Researcher: The target is a DNA-binding protein, or possibly one domain of it. The site spans an acidic helix, a loop and a short, largely hydrophobic helix.

Target sequence: MSKQTAIRLPDETYERLKALSEGTGRTSAYYIREAIEKHIEDMEDLYLAEEATRQRIANKERTYTLEEVMRDLDLEN

Starting design, an 87-residue minibinder: SEDSPLTEEEREALIDRLRKLIRVYEALIKKAEEKGDEESKELGIRTKRFAERLLDDLIQKRPVRGAFRKVLIVFLVANQIYIKLKQ

Backbone model:
């Protein structure tokens, strides 16, 4: 089940969405959802990259291979 | 481009690696909870969800921007949680 939220757009942005919608036959809502989802994905990428960088700097030790980690965690079976 | 197609071999290799990483995250989340390390637990849960979405996209053959970079990030975050919990 989806959730609804409302936003106000500058007139120019609204008209650009309307023109795009009319030219392609897709709704303005389609384009808004796609843009928001893409932006959230980019923000998630940045957040995780920052976390990995922060933790690597704080921990001055080597990186372990996936195989080493799995072995130590007893995940080979 | 970030949407460059993956070869079938590349796609399958990333799927295999992500499945292993998701199992690692399950173990790390459990260890973080046992140690009361809420920061590691929350990061693990968030990153596991990211990995699961990526895995589903690869399985369904949907375009994925920066697939190799994303798997590298998942791996590095797993490493950092692992190292923290070893201590």
């Amino acid at each position: 089940m989806s959730k609804q939220t409302a936003i106000r757009l500058p007139d120019e942005t609204y008209e650009r969405l309307k023109a795009l919608s009319e030219g392609t036959g897709r709704t303005s809502a389609y384009y808004i959802r796609e843009a928001i989802e893409k932006h959230i994905e980019d923000m998630e990428d940045l957040y995780l990259a920052e976390e990995a960088t922060r933790q690597r700097i704080a921990n001055k030790e080597r990186t372990y291979t996936l195989e080493e980690v799995m072995r130590d965690l007893d995940l080979e079976n | 481009s970030e949407d460059s197609p993956l070869t079938e071999e590349e796609r399958e290799a990333l799927i295999d690696r992500l499945r292993k990483l998701i199992r690692v995250y399950e173990a790390l989340i459990k260890k973080a909870e046992e140690k009361g390390d809420e920061e590691s637990k929350e990061l693990g849960i968030r990153t596991k969800r990211f990995a699961e979405r990526l895995l589903d996209d690869l399985i369904q053959k949907r375009p994925v921007r920066g697939a190799f970079r994303k798997v590298l990030i998942v791996f590095l975050v797993a490493n950092q949680i692992y190292i923290k919990l070893k201590q």

Modeller: All the structures and binding outcomes here are computed; none is measured.

Researcher: Take R23M+K70N+I73E first. In the binder, R23 in helix 1 hydrogen-bonds to the backbone of target L75. In helix 3, K70 forms a salt bridge with target E41, and I73 rests against target L48.

Modeller: That is a poorer predicted binder, so the start remains the current lead. No reliable pose emerges. Losing polar contacts while bringing a carboxylate toward an acidic helix may be responsible.

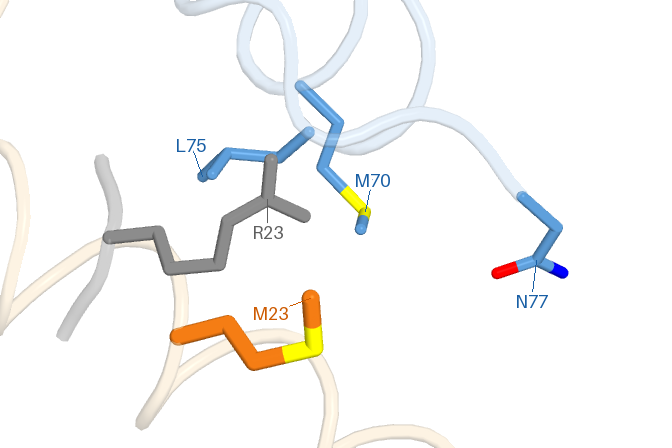
Binder R23M with target M70, L75 and N77, with the old side chain gray, the new one orange and target residues blue. Here and below, any dashes link polar atoms that lie close in one sampled model; the text follows the consensus of the predictions, so the two can differ.

Researcher: What about T47L+R65Q+K86I? T47 in helix 2 touches target L48, loop residue R65 lies near target K38, and K86 in helix 3 grazes target Y64.

Modeller: Predicted binding is about the same, so they are dropped. The new leucine meets target A49 and the like-charge pairing disappears. The pose shifts, trading a salt bridge to target E44 for bridges to E41 and D45, so gains and losses may cancel.

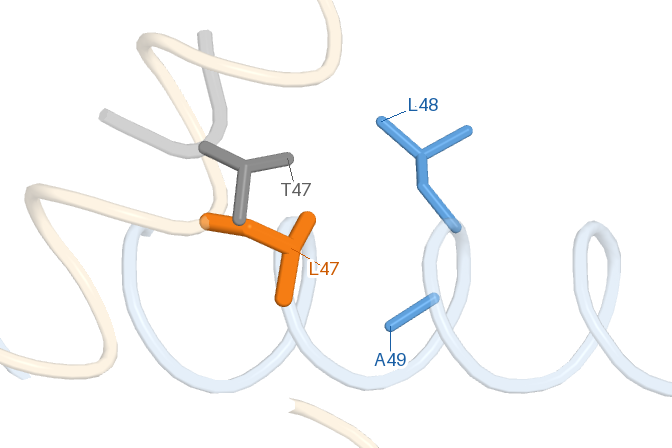
Binder T47L with target L48 and A49.

Researcher: And R17Y+R69Q+V77M? R17 in helix 1 contacts target L66. In helix 3, R69 pairs with target D45, and V77 skims target L48 and A52.

Modeller: The calculation is indifferent, and the start stays. Tyrosine keeps the L66 contact, while methionine reaches target A49 and A52, perhaps offsetting the lost salt bridge.

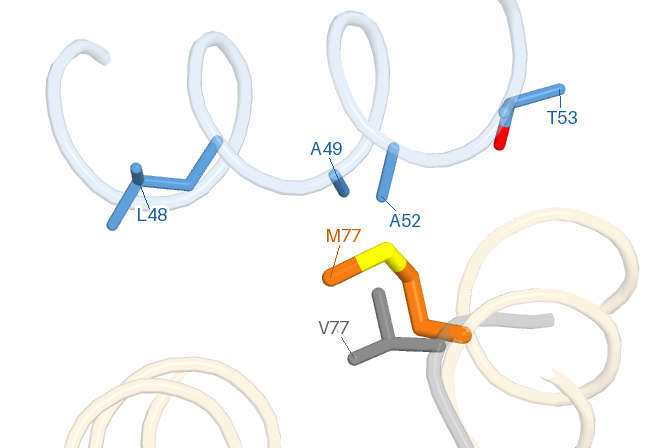
Binder V77M beside target L48, A49, A52 and T53.

Researcher: How does K31R+R53E+K70R fare? K31 in helix 1 touches target L73, R53 in helix 2 pairs with target E44, and K70 with target E41.

Modeller: The modelled interaction hardly changes, and nothing is kept. R31 only brushes the target and both salt bridges go, suggesting that they contribute little in this pose.

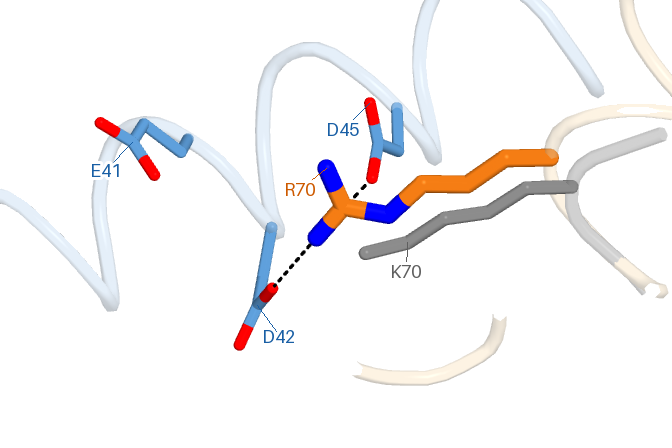
Binder K70R with target E41, D42 and D45.

Researcher: What of V77A alone, shortening the valine that skims target L48 and A52?

Modeller: It is predicted to strengthen binding and becomes the current lead. Alanine sits against target A49 and the pose shifts, bringing binder L43 onto target L48 and A52, and binder R46 onto target D45. The smaller side chain probably lets the helices settle together differently.

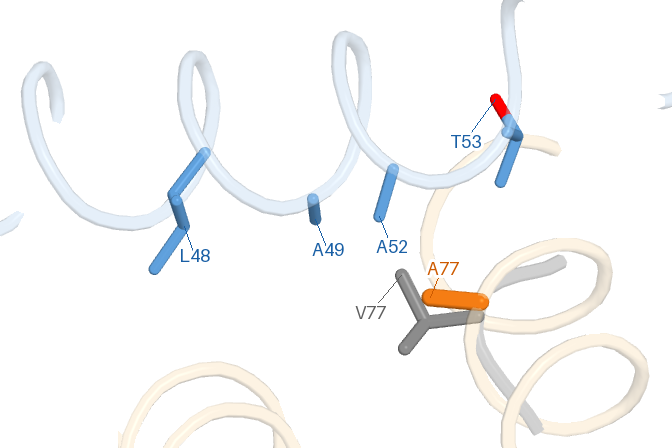
Binder V77A beside target L48, A49, A52 and T53.

Researcher: K20A shortens a helix 1 lysine lying against target L66 and M70. Does that matter?

Modeller: It is computed to be neutral and is not adopted. Alanine touches both residues too, so the long chain and its charge seem dispensable.

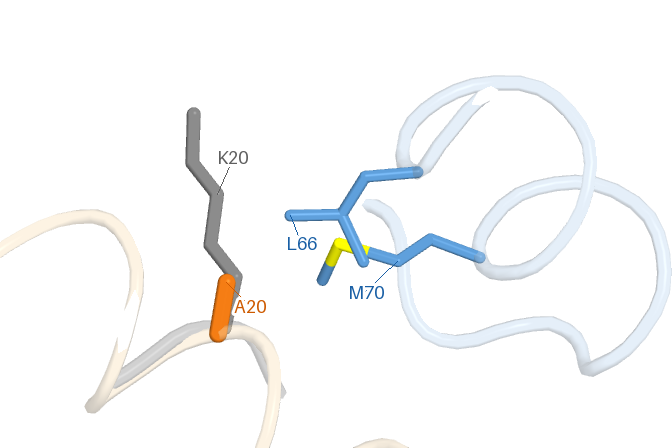
Binder K20A with target L66 and M70.

Researcher: And L28I, where the helix 1 leucine contacts target L73?

Modeller: Predicted binding stays level, and leucine remains. Isoleucine scarcely reaches L73, hinting that this contact is worth little.

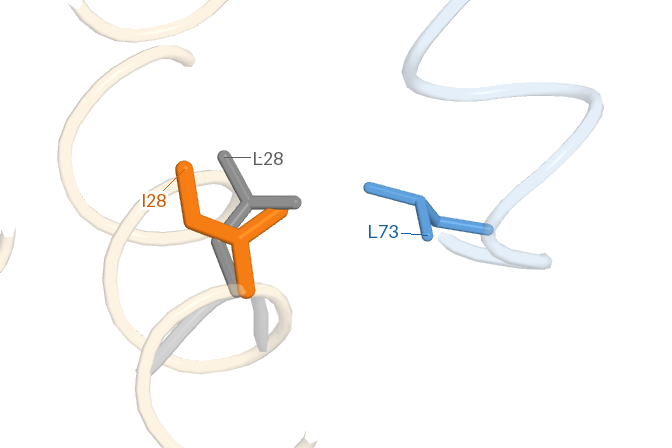
Binder L28I beside target L73.

Researcher: Consider R17W+R46Q+K70L. R17 touches target L66, R46 in helix 2 pairs with target D45 and lies along L48, and K70 now contacts target L46.

Modeller: The modelled interaction gets much weaker. The contacts with L66, L48 and L46 survive, but glutamine loses the D45 salt bridge, and binder R49 loses its bridge to target E41. Lost charge pairing is a plausible cause, though no mutation is isolated.

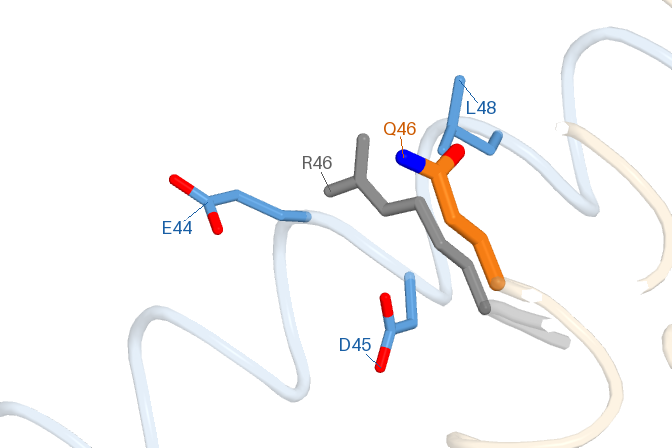
Binder R46Q with target E44, D45 and L48.

Researcher: What about K70M+A77F+K86Y, all in helix 3? K70 touches target L46, A77 meets target A49, and K86 now pairs with target D72.

Modeller: The calculation strongly disfavors it. Methionine and phenylalanine keep those partners, but tyrosine trades the salt bridge for contact with target L73, which binder L28 and K31 release. A ring at 77 may wedge the helices apart, although the other mutations could share the blame.

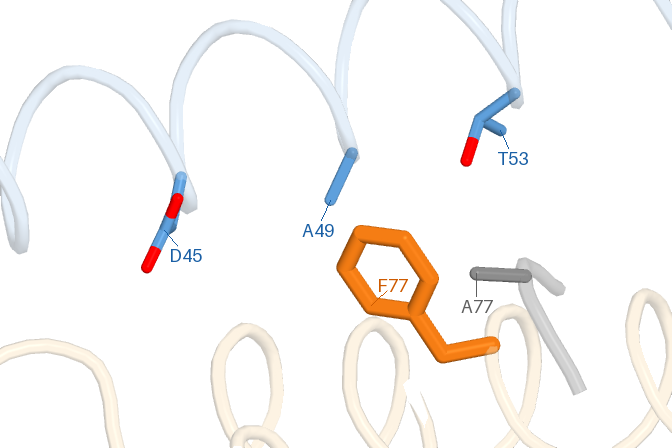
Binder A77F with target D45, A49 and T53.

Researcher: And K86R alone, keeping the charge that faces target D72?

Modeller: There is no appreciable predicted change, so lysine stays. Arginine hydrogen-bonds to target Y64 instead, apparently an even exchange.

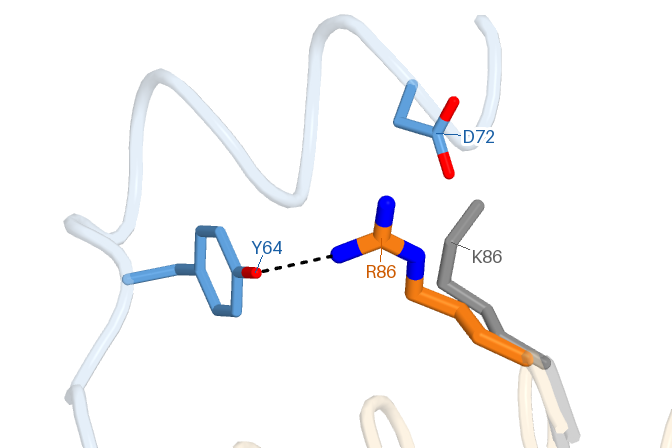
Binder K86R with target Y64 and D72.

Researcher: R46H replaces the arginine against target D45 and L48. What happens?

Modeller: It is computed to be unfavorable. Histidine touches both, but offers D45 a hydrogen bond in place of a salt bridge, and binder R49 again leaves target E41. New salt bridges elsewhere apparently cannot make up for a shorter, mostly uncharged side chain here.

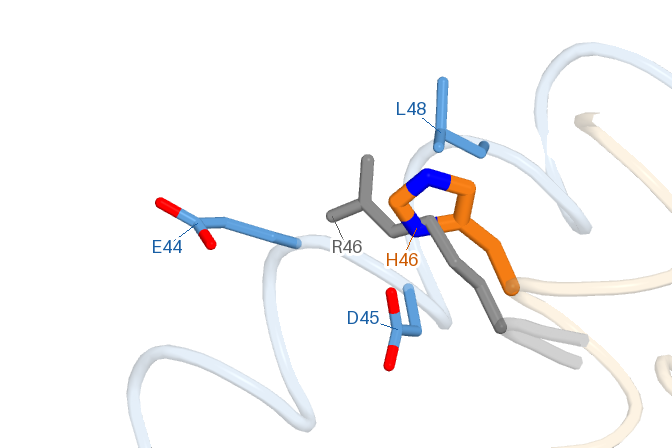
Binder R46H with target E44, D45 and L48.

Researcher: How about R53A? In the current lead, R53 pairs with target E41 and D42 while lying against the like-charged K38.

Modeller: This is predicted to weaken binding. Alanine makes no lasting contact, and binder L43 comes off target L48 and A52. The arginine seemed expendable in the starting pose but probably anchors this one.

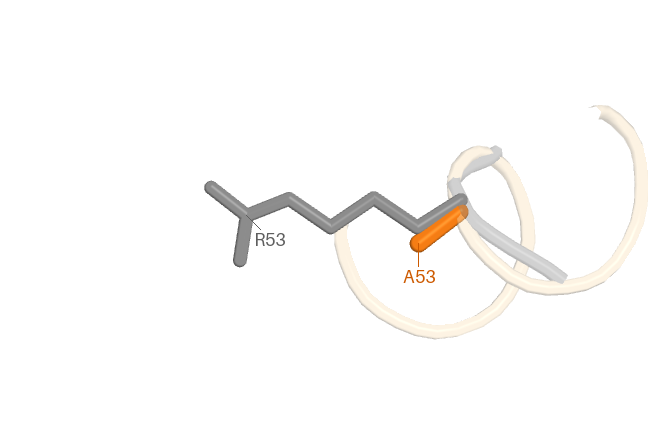
Binder R53A, with the old binder laid onto the new pose and no target residue close enough to draw.

Researcher: What does L28F do, putting a ring where leucine meets target L73?

Modeller: It gives a poorer predicted binder. Phenylalanine reaches target V69 as well, but binder K70 loses target L46, and binder L76 loses target I57. Extra bulk here may disturb the fit elsewhere.

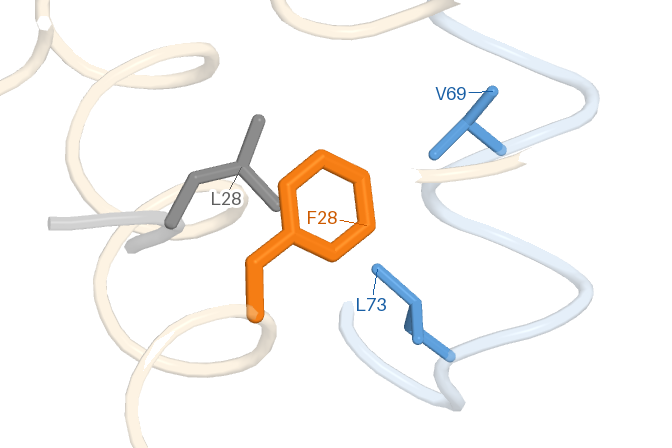
Binder L28F beside target V69 and L73.

Researcher: And I83A, where the helix 3 isoleucine rests on Y64 in the target's loop?

Modeller: The calculation favors it, and it joins V77A in the current lead. Alanine only grazes target R56 and Y64, while binder Q80 gains target A52 and binder L76 leaves target I57. Relief of crowding is possible, but the contacts don't clearly explain the gain.

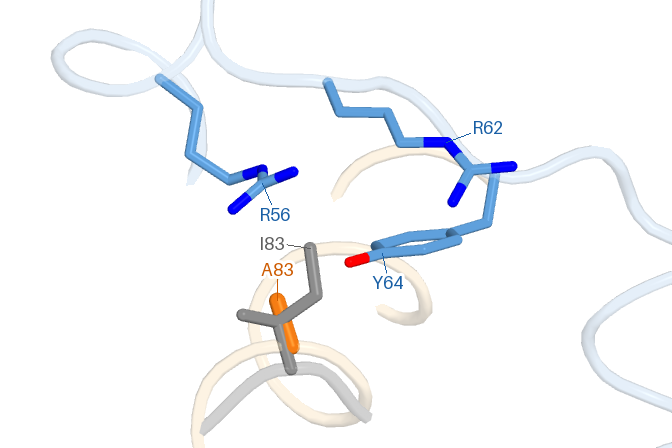
Binder I83A with target R56, R62 and Y64.

Researcher: Next is L28S+Q80A+Y82E. L28 touches target L73. In helix 3, Q80 contacts target A52 and R56, while Y82 lies against target Y64 and V69 and hydrogen-bonds to D72.

Modeller: The modelled interaction gets stronger, and all three enter the current lead. S28 and A80 make only glancing contact, and E82 sits near the like-charged D72. However, binder V24 gains target L73 and binder A27 gains target L75. Less bulk may let helix 1 approach, but no single mutation can take the credit.

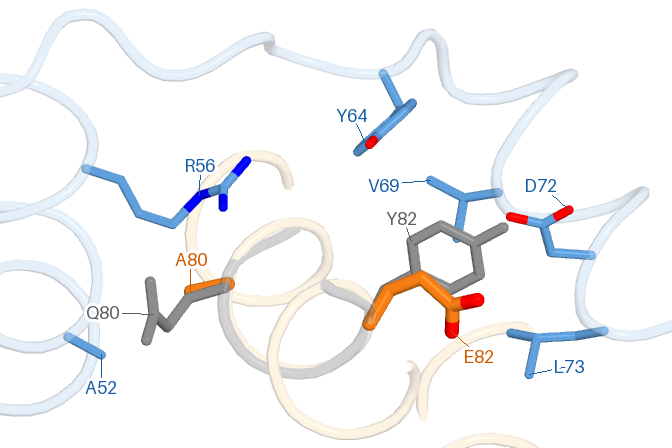
Binder Y82E+Q80A with target A52, R56, Y64, V69, D72 and L73.

Researcher: What about R53E+N79Q+A80Y? R53 pairs with target E41 and D42, N79 in helix 3 hydrogen-bonds to the backbone of target Y64, and A80 brushes target A52 and R56.

Modeller: That is a far poorer predicted binder, with no dependable pose. Glutamate probably repels the acidic pair, and the larger residues may crowd the interface.

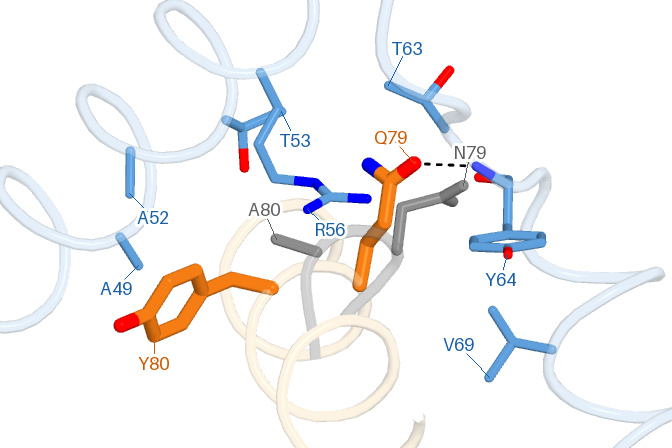
Binder N79Q+A80Y with target residues including A52, R56, T63 and Y64.

Researcher: And a trial of N79Q by itself, lengthening the amide against target T63 and Y64?

Modeller: It is computed to be highly unfavorable. Glutamine keeps the backbone hydrogen bond and adds target V69, but binder F75 loses target T63. The extra methylene may misalign the binder on the loop, though the contact changes look small for such a drop.

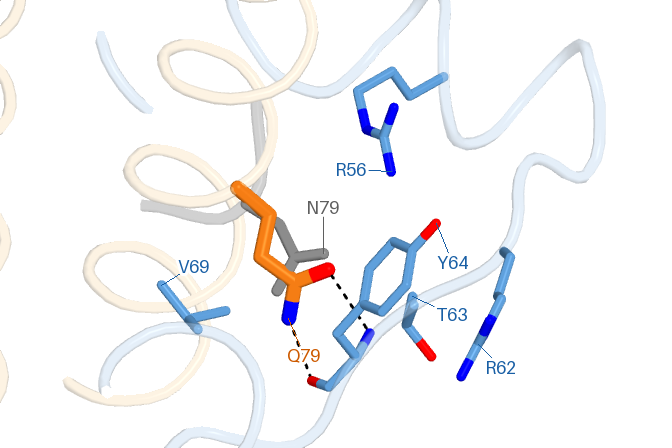
Binder N79Q with target R56, R62, T63, Y64 and V69.

Researcher: How does R46G+F75E+L76N fare? R46 holds target D45 and L48. In helix 3, F75 lies across target T63, T65 and L66, and L76 touches target T53.

Modeller: Predicted binding weakens sharply. Asparagine still meets T53, but glycine loses the salt bridge and glutamate merely skims L66. Losing either the charge pair or the aromatic packing could matter, and glycine may also loosen helix 2.

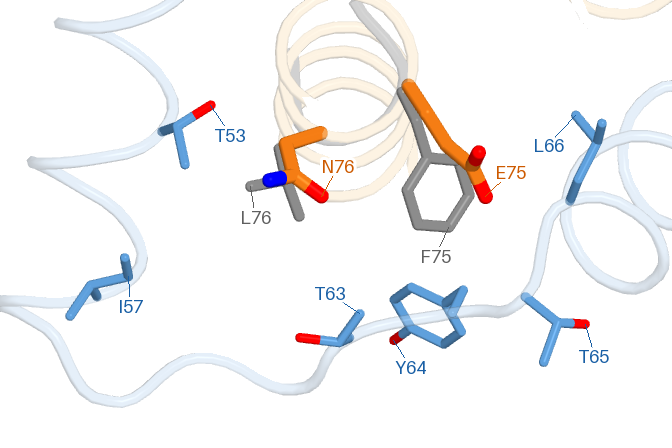
Binder F75E+L76N with target T53, I57, T63, Y64, T65 and L66.

Researcher: Which design comes out best overall?

Modeller: The one carrying L28S+V77A+Q80A+Y82E+I83A. It is a far better predicted binder than the start, with a confidently modelled interface.

Final sequence: SEDSPLTEEEREALIDRLRKLIRVYEASIKKAEEKGDEESKELGIRTKRFAERLLDDLIQKRPVRGAFRKVLIVFLAANAIEAKLKQ

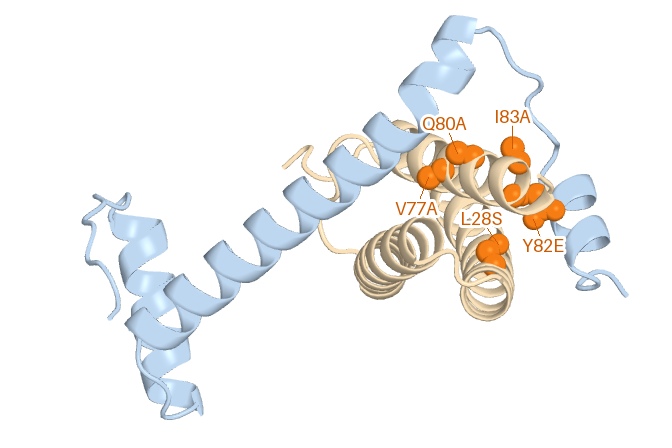
The whole final complex, with the target pale blue, the binder pale orange and side chains that differ from the start as orange spheres.

Researcher: So what does this target want from a binder?

Modeller: The predictions favor arginines on helix 2 facing the acidic helix: binder R46 at target D45 and binder R53 at target E41 and D42, with binder R49 pairing alongside. At the target's loop, they favor asparagine at binder position 79, beside the aromatic F75, whose contribution is not isolated. Binder L21, V24 and A27 supply nonpolar contact along target L66, V69, L73 and L75.

They also favor small side chains: alanine at binder positions 77 and 83, and reduced bulk at 28, 80 and 82, though that gain is shown only as a group. They argue against removing the positive charge at 46 or 53, lengthening 79, or placing a large ring at 28 and probably at 77.